# Reviewing a minibinder for a mycobacterial carboxymuconolactone decarboxylase family protein

The starting design is a 76-residue minibinder with three helices that meet its target, a carboxymuconolactone decarboxylase family protein from Mycobacterium sp. All structures and binding outcomes here are computer predictions, not measurements.

Target sequence: MARTPLGTISEYTRHGDNPTPPNLALSIGHPTALADANLALFGCLARGDVSARFRKLATLSVAAVLRNGYEWGHHAPTAAGVGISKKCVDAIRNGERGVLDDSDQLIVDYAAAVERQDVSDDLWRRISAELTVPQQVQLTTLSALYGFYSRIQVALQVDQDLGYDSEF

Starting binder sequence: MSLKDMLVDKSFDFPSEVGYYFIEERYNIAEVFLQKHPEIDTDNVTDETFEEYLKIFKKYFDEYDKLYKKLRKKNR

Structure prediction before any mutation:
């Protein structure tokens, strides 16, 4: 049961029939300006230079490291929409190697290393060979941001959204 | 304002449960849509061509929304 009530966010639902914002986004809304600032940061990443595929891989990777059922429940079902097969989603969930192609595995490994705070020089050399400086910073920021969300979700005991699976 | 931004903005007018995706998933959907439609000239968008692209995008969005509803229900 959530430790804090849901707050407010000013920018999410401007058309009356749309679903409510996710509980995580609302939980940060004490005050509204804090939730809005989070949305602005997240929106910069969503509009940024890292592909939707790579962003989803990083999100799933961090969720798997943290065994985060809230984020897994939101993101695993949508992986197919950015070209990540169920077989690949399962491999990320279970830490199975040899399933993802080399580029995808590199992104998964990098995001996991960001969360674990153990990015080696060799891993960095491989990432920097494939990504531009803006992409390097954006992927790193996004990976760290999902760790940030997970700590909020755990500390405040944020409830999973209605209709979503909460089990990792 | 890019075509992707315009499509995402209009997607909030679509009746759907995709709102659970927040803004990021709408950008993901629009990105993949544009990748599947390389014939669209994103640098030369008029009111008329935008309305044409929006109709095609809405069909894609609705198909995505149906798939997501199905996948989410399996977890319940």
């Amino acid at each position: 049961m959530a430790r804090t009530p849901l707050g407010t966010i000013s920018e999410y639902t401007r058309h009356g029939d749309n679903p409510t914002p996710p509980n995580l986004a609302l939980s940060i809304g004490h005050p509204t300006a804090l939730a809005d600032a989070n949305l602005a940061l997240f929106g910069c990443l969503a509009r940024g230079d890292v592909s939707a595929r790579f962003r989803k891989l990083a999100t799933l990777s961090v969720a798997a490291v943290l065994r985060n059922g809230y984020e897994w429940g939101h993101h695993a079902p949508t992986a197919a929409g950015v070209g990540i097969s169920k077989k690949c989603v399962d491999a990320i969930r279970n830490g199975e190697r040899g399933v993802l192609d080399d580029s995808d595995q590199l992104i998964v490994d990098y995001a996991a290393a960001v969360e674990r705070q153990d990015v080696s020089d060799d891993l960095w050399r491989r990432i920097s060979a494939e990504l531009t400086v803006p992409q390097q910073v954006q992927l790193t920021t996004l990976s760290a941001l999902y760790g940030f969300y997970s700590r909020i979700q755990v500390a405040l005991q944020v409830d999973q959204d209605l209709g979503y699976d909460s089990e990792f | 304002m890019s075509l992707k931004d315009m499509l995402v903005d209009k997607s909030f007018d679509f009746p759907s449960e995709v709102g659970y995706y927040f803004i990021e998933e709408r950008y993901n959907i629009a990105e993949v849509f544009l990748q599947k439609h390389p014939e669209i000239d994103t640098d030369n968008v008029t009111d008329e061509t935008f309305e044409e692209y929006l109709k095609i995008f809405k069909k894609y969005f609705d198909e995505y929304d149906k798939l997501y509803k199905k996948l989410r229900k399996k977890n319940r």

The binder's first helix lies against target Arg14 and His15, and the following loop sets Phe22 among target Ile9, Tyr12, Pro22, Ala25 and Leu39. Its second helix crosses target Phe42 and Ala46, forming salt bridges with Arg55 and Lys56. Its third runs past target Pro77, Gly81 and Tyr164.

Each mutant is made from, and compared with, the baseline, meaning the best design so far. Swaps are always in the binder, and their contact partners are on the target.

## Glu17Ile, Glu24Asn and Leu71Met

Loop residue Glu17 has no steady contact, and Leu71 in the third helix rests on target Pro77. Glu24, in the second helix, lies against target Phe42 and Ala46, pairs with Arg55 and hydrogen-bonds to Tyr146.

The mutant ranks far lower and is dropped. It has no reliable placement on the target. Shorter, neutral Asn24 cannot supply the salt bridge, a plausible cause, though the other swaps may contribute.

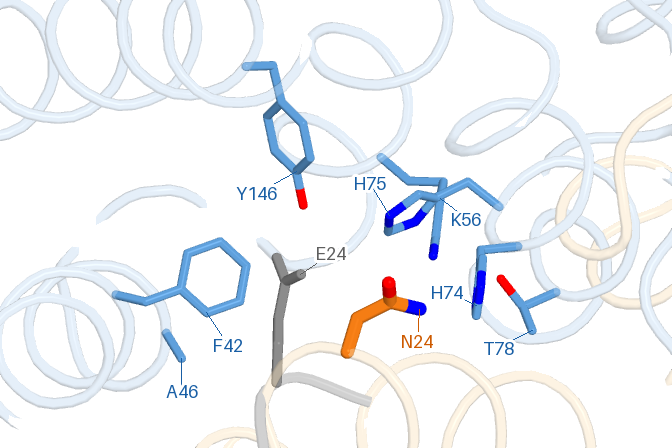
Glu24Asn overlaid on the starting pose near target Phe42, Ala46 and Tyr146, with the old side chain gray, the new one orange and target residues blue. Each close-up shows one of several predicted models, with close polar atoms joined by dashes; the discussion ignores those that don't recur across predictions.

## Asn75Tyr

Near the end of the third helix, Asn75 only grazes target Pro77 and Asp165.

Computed binding goes up, and this becomes the baseline. Tyr75 lies against target Ala76, Pro77, Lys86 and Val89, so the ring probably covers nonpolar surface that asparagine leaves open. Binder Arg76 also gains a salt bridge to target Asp165, while binder Phe12 leaves target His15.

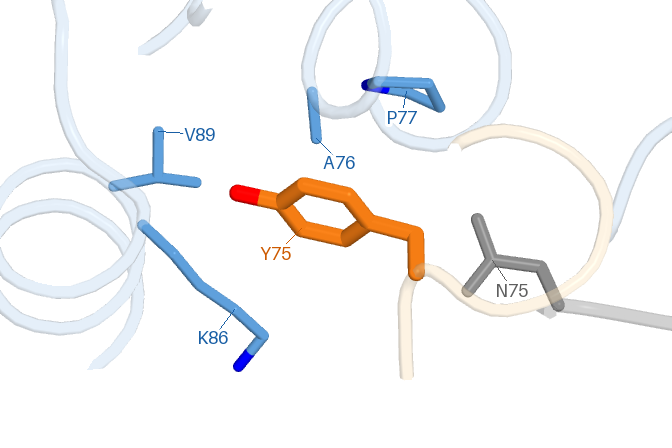
Asn75Tyr, overlaid on the mutant's pose, with target Ala76, Pro77, Lys86 and Val89.

## Leu71Val

Leu71 sits on target Pro77.

The swap is predicted to be harmful, so leucine stays. Valine still touches the proline, and the only contact lost is between binder Arg76 and target Glu167, which explains little. A short, β-branched side chain may suit this helical position poorly.

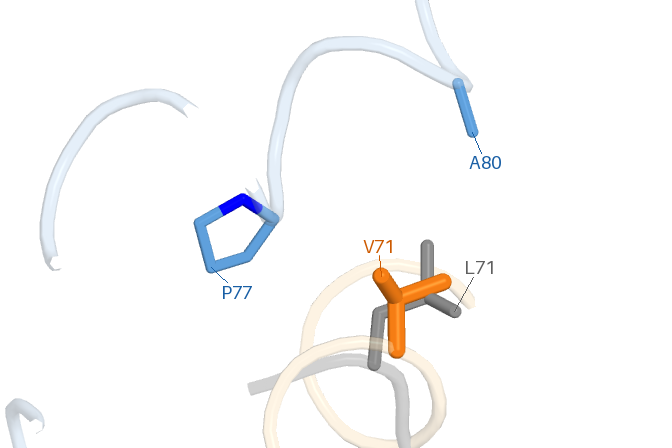
Leu71Val beside target Pro77 and Ala80.

## Tyr20Phe and Arg72Ala

Loop residue Tyr20 touches target Pro19, Pro21, Pro22 and His74. Arg72, in the third helix, leans on target Tyr164.

This pair ranks lower and is set aside. Phe20 holds no steady contact, and Ala72 touches target Pro77 instead of Tyr164. The tyrosine hydroxyl may help seat the ring, or position 72 may need length; the mutant cannot separate these explanations.

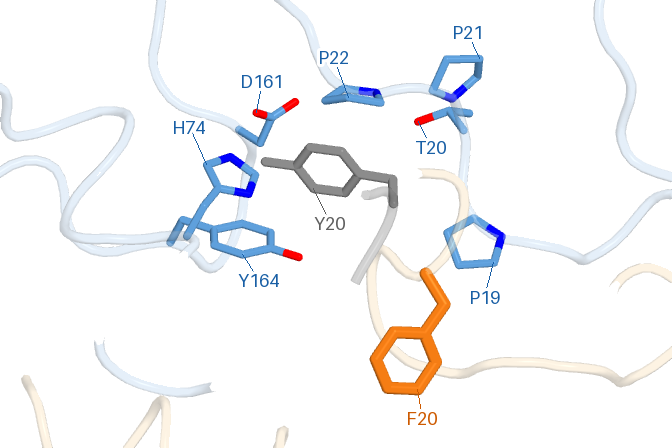
Tyr20Phe among target Pro19, Pro21, Pro22 and His74.

## Tyr75Ile and Arg76Phe

Tyr75 covers target Ala76, Pro77, Lys86 and Val89. Terminal Arg76 pairs with target Asp165, rests on Glu167 and hydrogen-bonds to the backbone of Glu167 and Phe168, though it lies near like-charged Arg93.

Computed binding goes down, and the baseline stands. Neither new residue settles against the target. Hydrophobicity alone seems insufficient here: isoleucine lacks the ring's reach, and phenylalanine lacks arginine's polar groups.

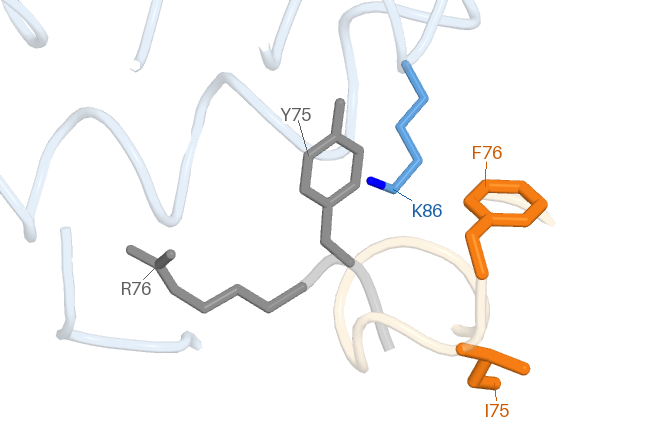
Tyr75Ile and Arg76Phe, overlaid on the mutant's pose, near target Lys86.

## Arg72Tyr

Arg72 rests against target Tyr164.

The mutant ranks lower and is not kept. Tyr72 does touch target Pro77, Thr78 and Tyr164, and hydrogen-bonds to the His74 backbone. However, binder Tyr75 loses target Ala76 and Pro77, and binder Phe12 trades target Arg14 for His15. The rigid ring may gain its contacts at Tyr75's expense.

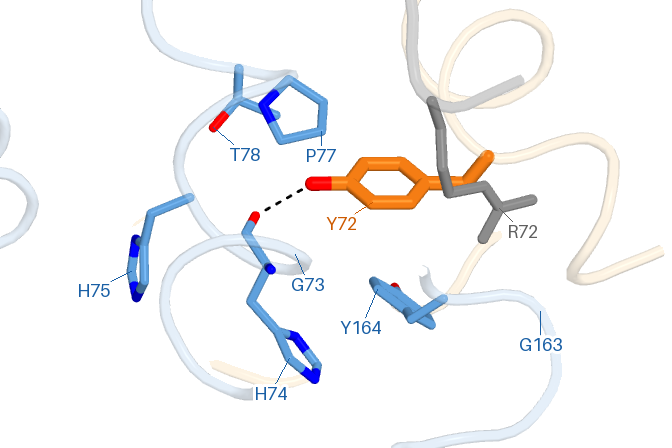
Arg72Tyr with target His74, Pro77, Thr78 and Tyr164.

## Glu25Pro

Glu25, in the second helix, forms a salt bridge with target Lys56 and touches Thr78.

Computed binding falls steeply, so glutamate remains. The binder shifts position, and Pro25 has no lasting contact. Losing the charge pair is a likely cause, and proline may also disturb the helix.

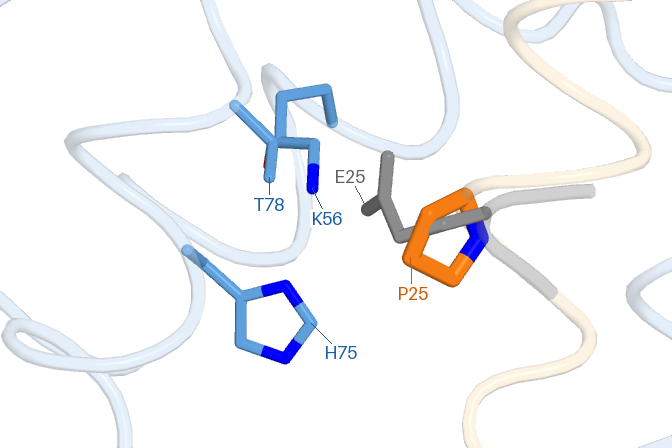
Glu25Pro near target Lys56 and Thr78.

## Asp5Trp and Arg26Ser

Asp5, in the first helix, just brushes target Arg47. Arg26, in the second, hydrogen-bonds to target Asn18.

Together the swaps are predicted to be very harmful, and both are discarded. The mutant finds no dependable pose. Such light contacts hardly explain so large a drop; an effect on the binder's own fold is possible.

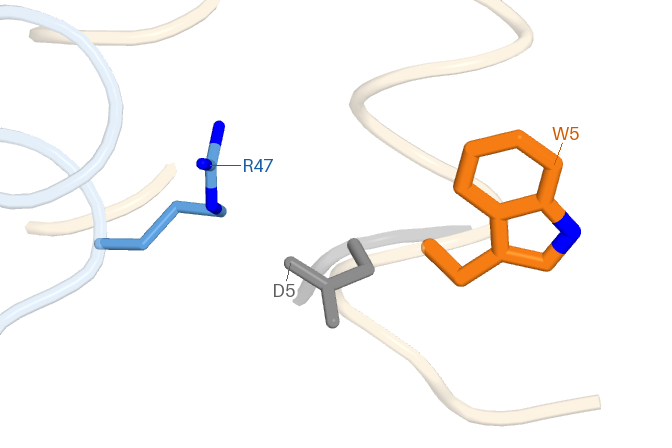
Asp5Trp overlaid on the baseline pose beside target Arg47.

## Phe12Tyr, Phe22Leu and Glu31Arg

Phe12, in the first helix, touches target Arg14 and makes a backbone hydrogen bond to Asn18. Loop residue Phe22 meets target Tyr12. Glu31, in the second helix, lies on target Ser51 and Ala52, hydrogen-bonds to the Ala52 backbone and pairs with Arg55.

The mutant ranks far below the baseline and goes no further. Its placement is uncertain. Putting a positive charge beside target Arg55 is a natural suspect, although losing the Phe22 ring could matter too.

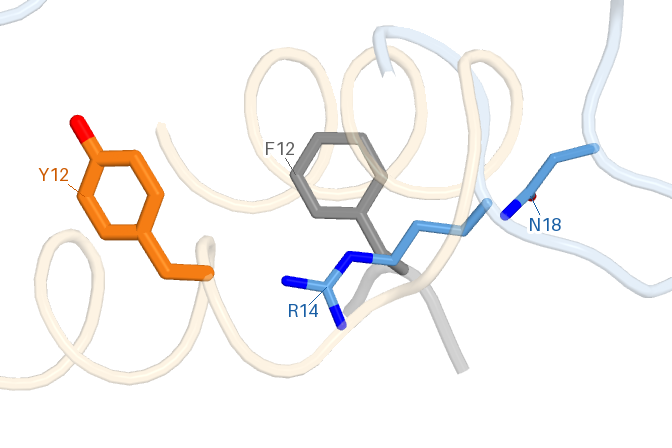
Phe12Tyr overlaid on the baseline pose near target Arg14 and Asn18.

## Leu71Glu and Arg72Met

These third-helix neighbors touch target Pro77 and Tyr164, respectively.

The pair ranks higher and becomes the baseline. Glu71 spans target Pro77 and Ala80, while Met72 spans Pro77 and Tyr164. Binder Phe12 regains target His15, and binder Arg76 exchanges target Asp165 and Glu167 for a hydrogen bond to the Gly163 backbone. Long, flexible side chains may fit around the proline better than valine at 71 or tyrosine at 72, but neither swap can be credited alone.

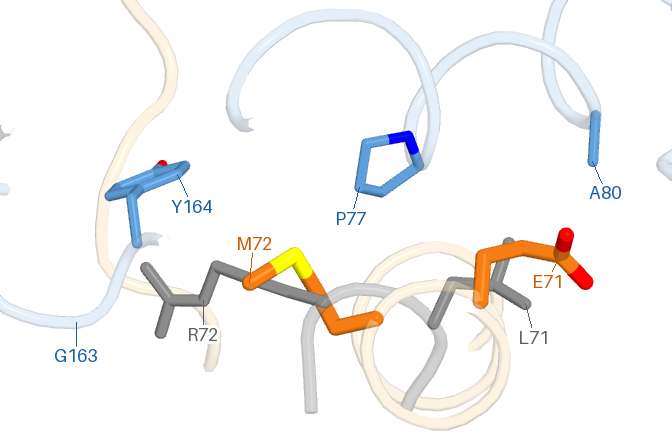
Leu71Glu and Arg72Met with target Pro77, Ala80 and Tyr164.

## Phe12Tyr, Tyr64Trp and Leu67Asn

Phe12 now rests on target His15. In the third helix, Tyr64 covers target Gly81 and Leu67 touches Ala80.

The combination is predicted to be helpful, and all three swaps carry forward. Binder Tyr12 only skims target His15 and Asn18, Trp64 stays on Gly81, and Asn67 has no steady partner. Binder Glu24 adds packing against target Arg55. A broader ring may suit the surface that glycine leaves exposed, but the contacts do not clearly account for the gain.

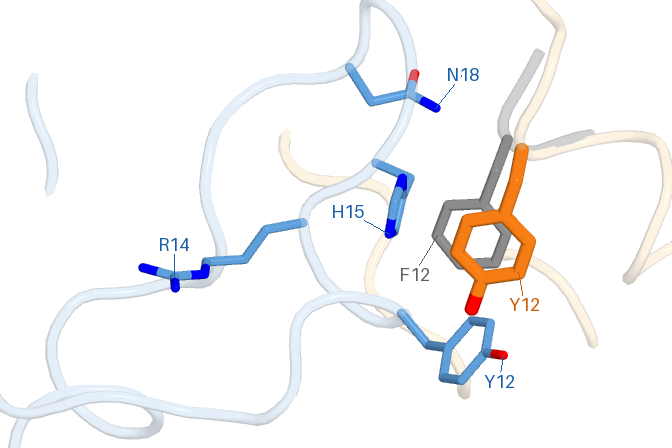
Phe12Tyr near target Arg14, His15 and Asn18.

## Glu31Lys

Glu31 sits against target Ser51 and Ala52, bonding to the Ala52 backbone and pairing with Arg55.

Computed binding drops sharply, and the baseline is unchanged. No trustworthy pose emerges. Lysine probably repels target Arg55, and it cannot accept a hydrogen bond as glutamate does. This isolated swap strengthens the suspicion about Glu31Arg.

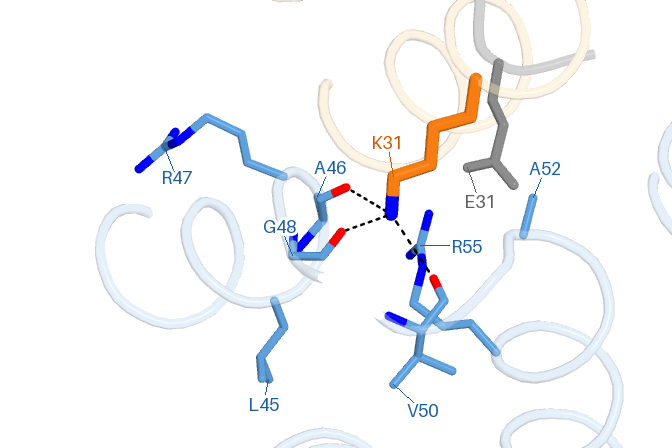
Glu31Lys near target Ala52 and Arg55.

## Tyr68Leu

Tyr68, in the third helix, touches target Pro77, Thr78 and Tyr164, and hydrogen-bonds to that tyrosine.

The mutant ranks higher and takes over as the baseline. Leu68 keeps only target Pro77. Elsewhere, binder Ile23 gains target Phe42 and binder Tyr20 loses target His74. The smaller side chain may let the binder settle differently, since its own contacts do not explain the improvement.

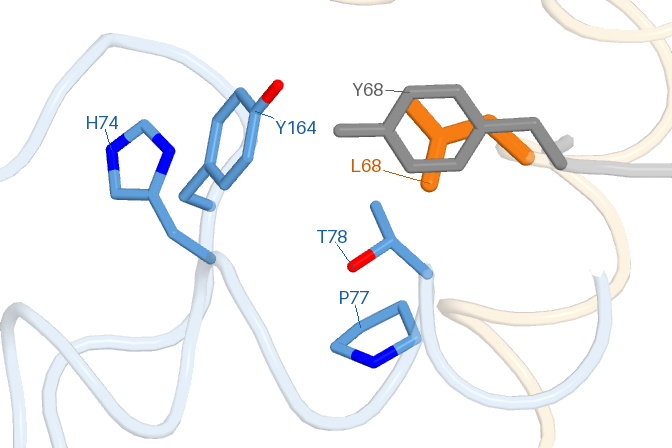
Tyr68Leu with target Pro77, Thr78 and Tyr164.

## Ile23Pro

At the start of the second helix, Ile23 lies on target Leu39, Phe42 and Gly43.

Proline is predicted to be harmful and is not adopted. It touches target Tyr12 and Leu39, while binder Phe22 moves from target Ala25, Leu39 and Phe42 to Tyr70, His74 and His75. The constrained backbone probably redirects that neighboring ring.

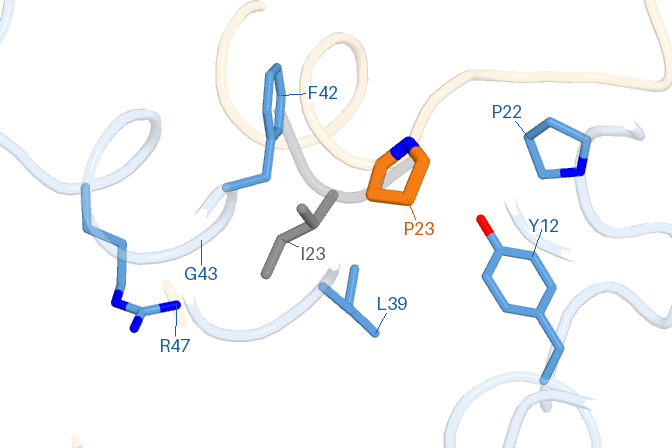
Ile23Pro among target Tyr12, Leu39, Phe42 and Gly43.

## Phe22His and Tyr60Phe

Phe22 nestles among target Ile9, Tyr12, Pro22, Ala25, Leu39 and Phe42. Tyr60, in the third helix, has no steady contact.

Computed binding goes down, so neither swap stays. His22 retains only target Pro22 and Phe42, and Phe60 remains off the interface. Binder Tyr20 and Ile23 also lose contacts, though binder Leu68 gains target Thr78. A smaller, more polar ring likely fills the nonpolar pocket poorly, but its effect is not isolated.

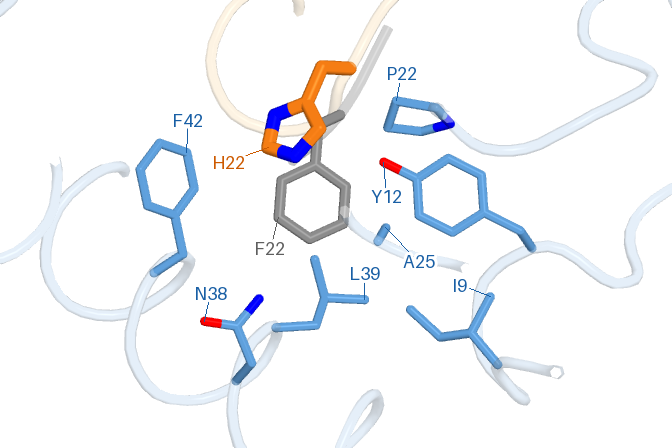
Phe22His with target Ile9, Tyr12, Pro22, Ala25, Leu39 and Phe42.

## Tyr20Pro and Glu24Tyr

Tyr20 lies along target Thr20, Pro21, Pro22, Asp161 and Tyr164, with a backbone hydrogen bond to Tyr164. Glu24 packs against target Phe42, Ala46 and Arg55, with its salt bridge to Arg55 and hydrogen bond to Tyr146.

This mutant ranks lower, leaving the baseline in place. The pose moves: Pro20 keeps just a backbone bond to target Thr20, and Tyr24 lies on target Leu39, Phe42, Gly43 and Ala46. Binder Phe22 loses part of its pocket. The new packing apparently cannot repay the lost polar bonds and loop contacts.

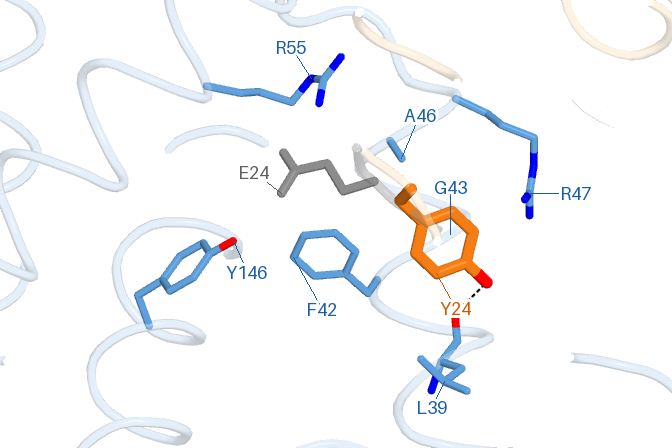
Glu24Tyr near target Leu39, Phe42, Ala46, Arg55 and Tyr146.

## Glu25Ala

Glu25 pairs with target Lys56 and rests on Thr78.

The swap is predicted to be severely harmful and is rejected. The binder has no well-defined position. Alanine favors helices, so this result and Glu25Pro together point to the lost glutamate contacts as the shared problem.

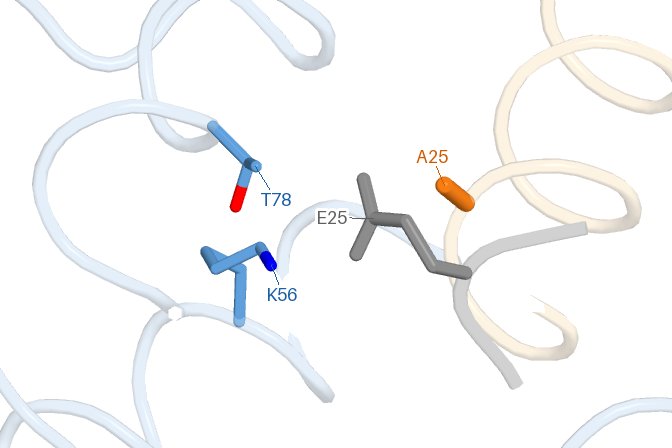
Glu25Ala beside target Lys56 and Thr78.

## The resulting design

The best design is the baseline established by Tyr68Leu, which also carries Phe12Tyr, Tyr64Trp, Leu67Asn, Leu71Glu, Arg72Met and Asn75Tyr. It ranks far higher than the start, and its interface is predicted with confidence.

Final binder sequence: MSLKDMLVDKSYDFPSEVGYYFIEERYNIAEVFLQKHPEIDTDNVTDETFEEYLKIFKKYFDEWDKNLKKEMKKYR

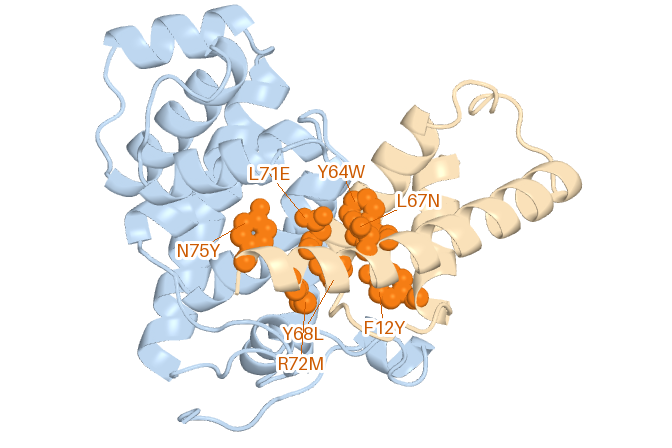
The whole final complex, with the target pale blue, the binder pale orange and side chains that differ from the start as orange spheres.

## What this target wants

The predictions favor acidic side chains on the binder's second helix. Glu25 faces target Lys56, and Glu31 sits by target Ala52 and Arg55; single swaps at either position sharply reduce computed binding. Glu24, bonded to target Arg55 and Tyr146, also looks important, though it changes only alongside other swaps.

Just before these, the predictions favor Phe22 and Ile23 on the nonpolar surface around target Leu39 and Phe42 and, less certainly, Tyr20 along target Pro21 and Pro22. On the third helix they favor tyrosine at 75, reaching target Lys86 and Val89, and leucine at 68 against target Pro77. Flexible Glu71 and Met72 are supported as a pair, and Trp64 only within its group.

The predictions argue against positive charge at binder position 31, removing the acid at 25, proline at 23, valine at 71 and tyrosine at 72. Extra contacts from one side chain are a poor guide when they displace a well-seated neighbor.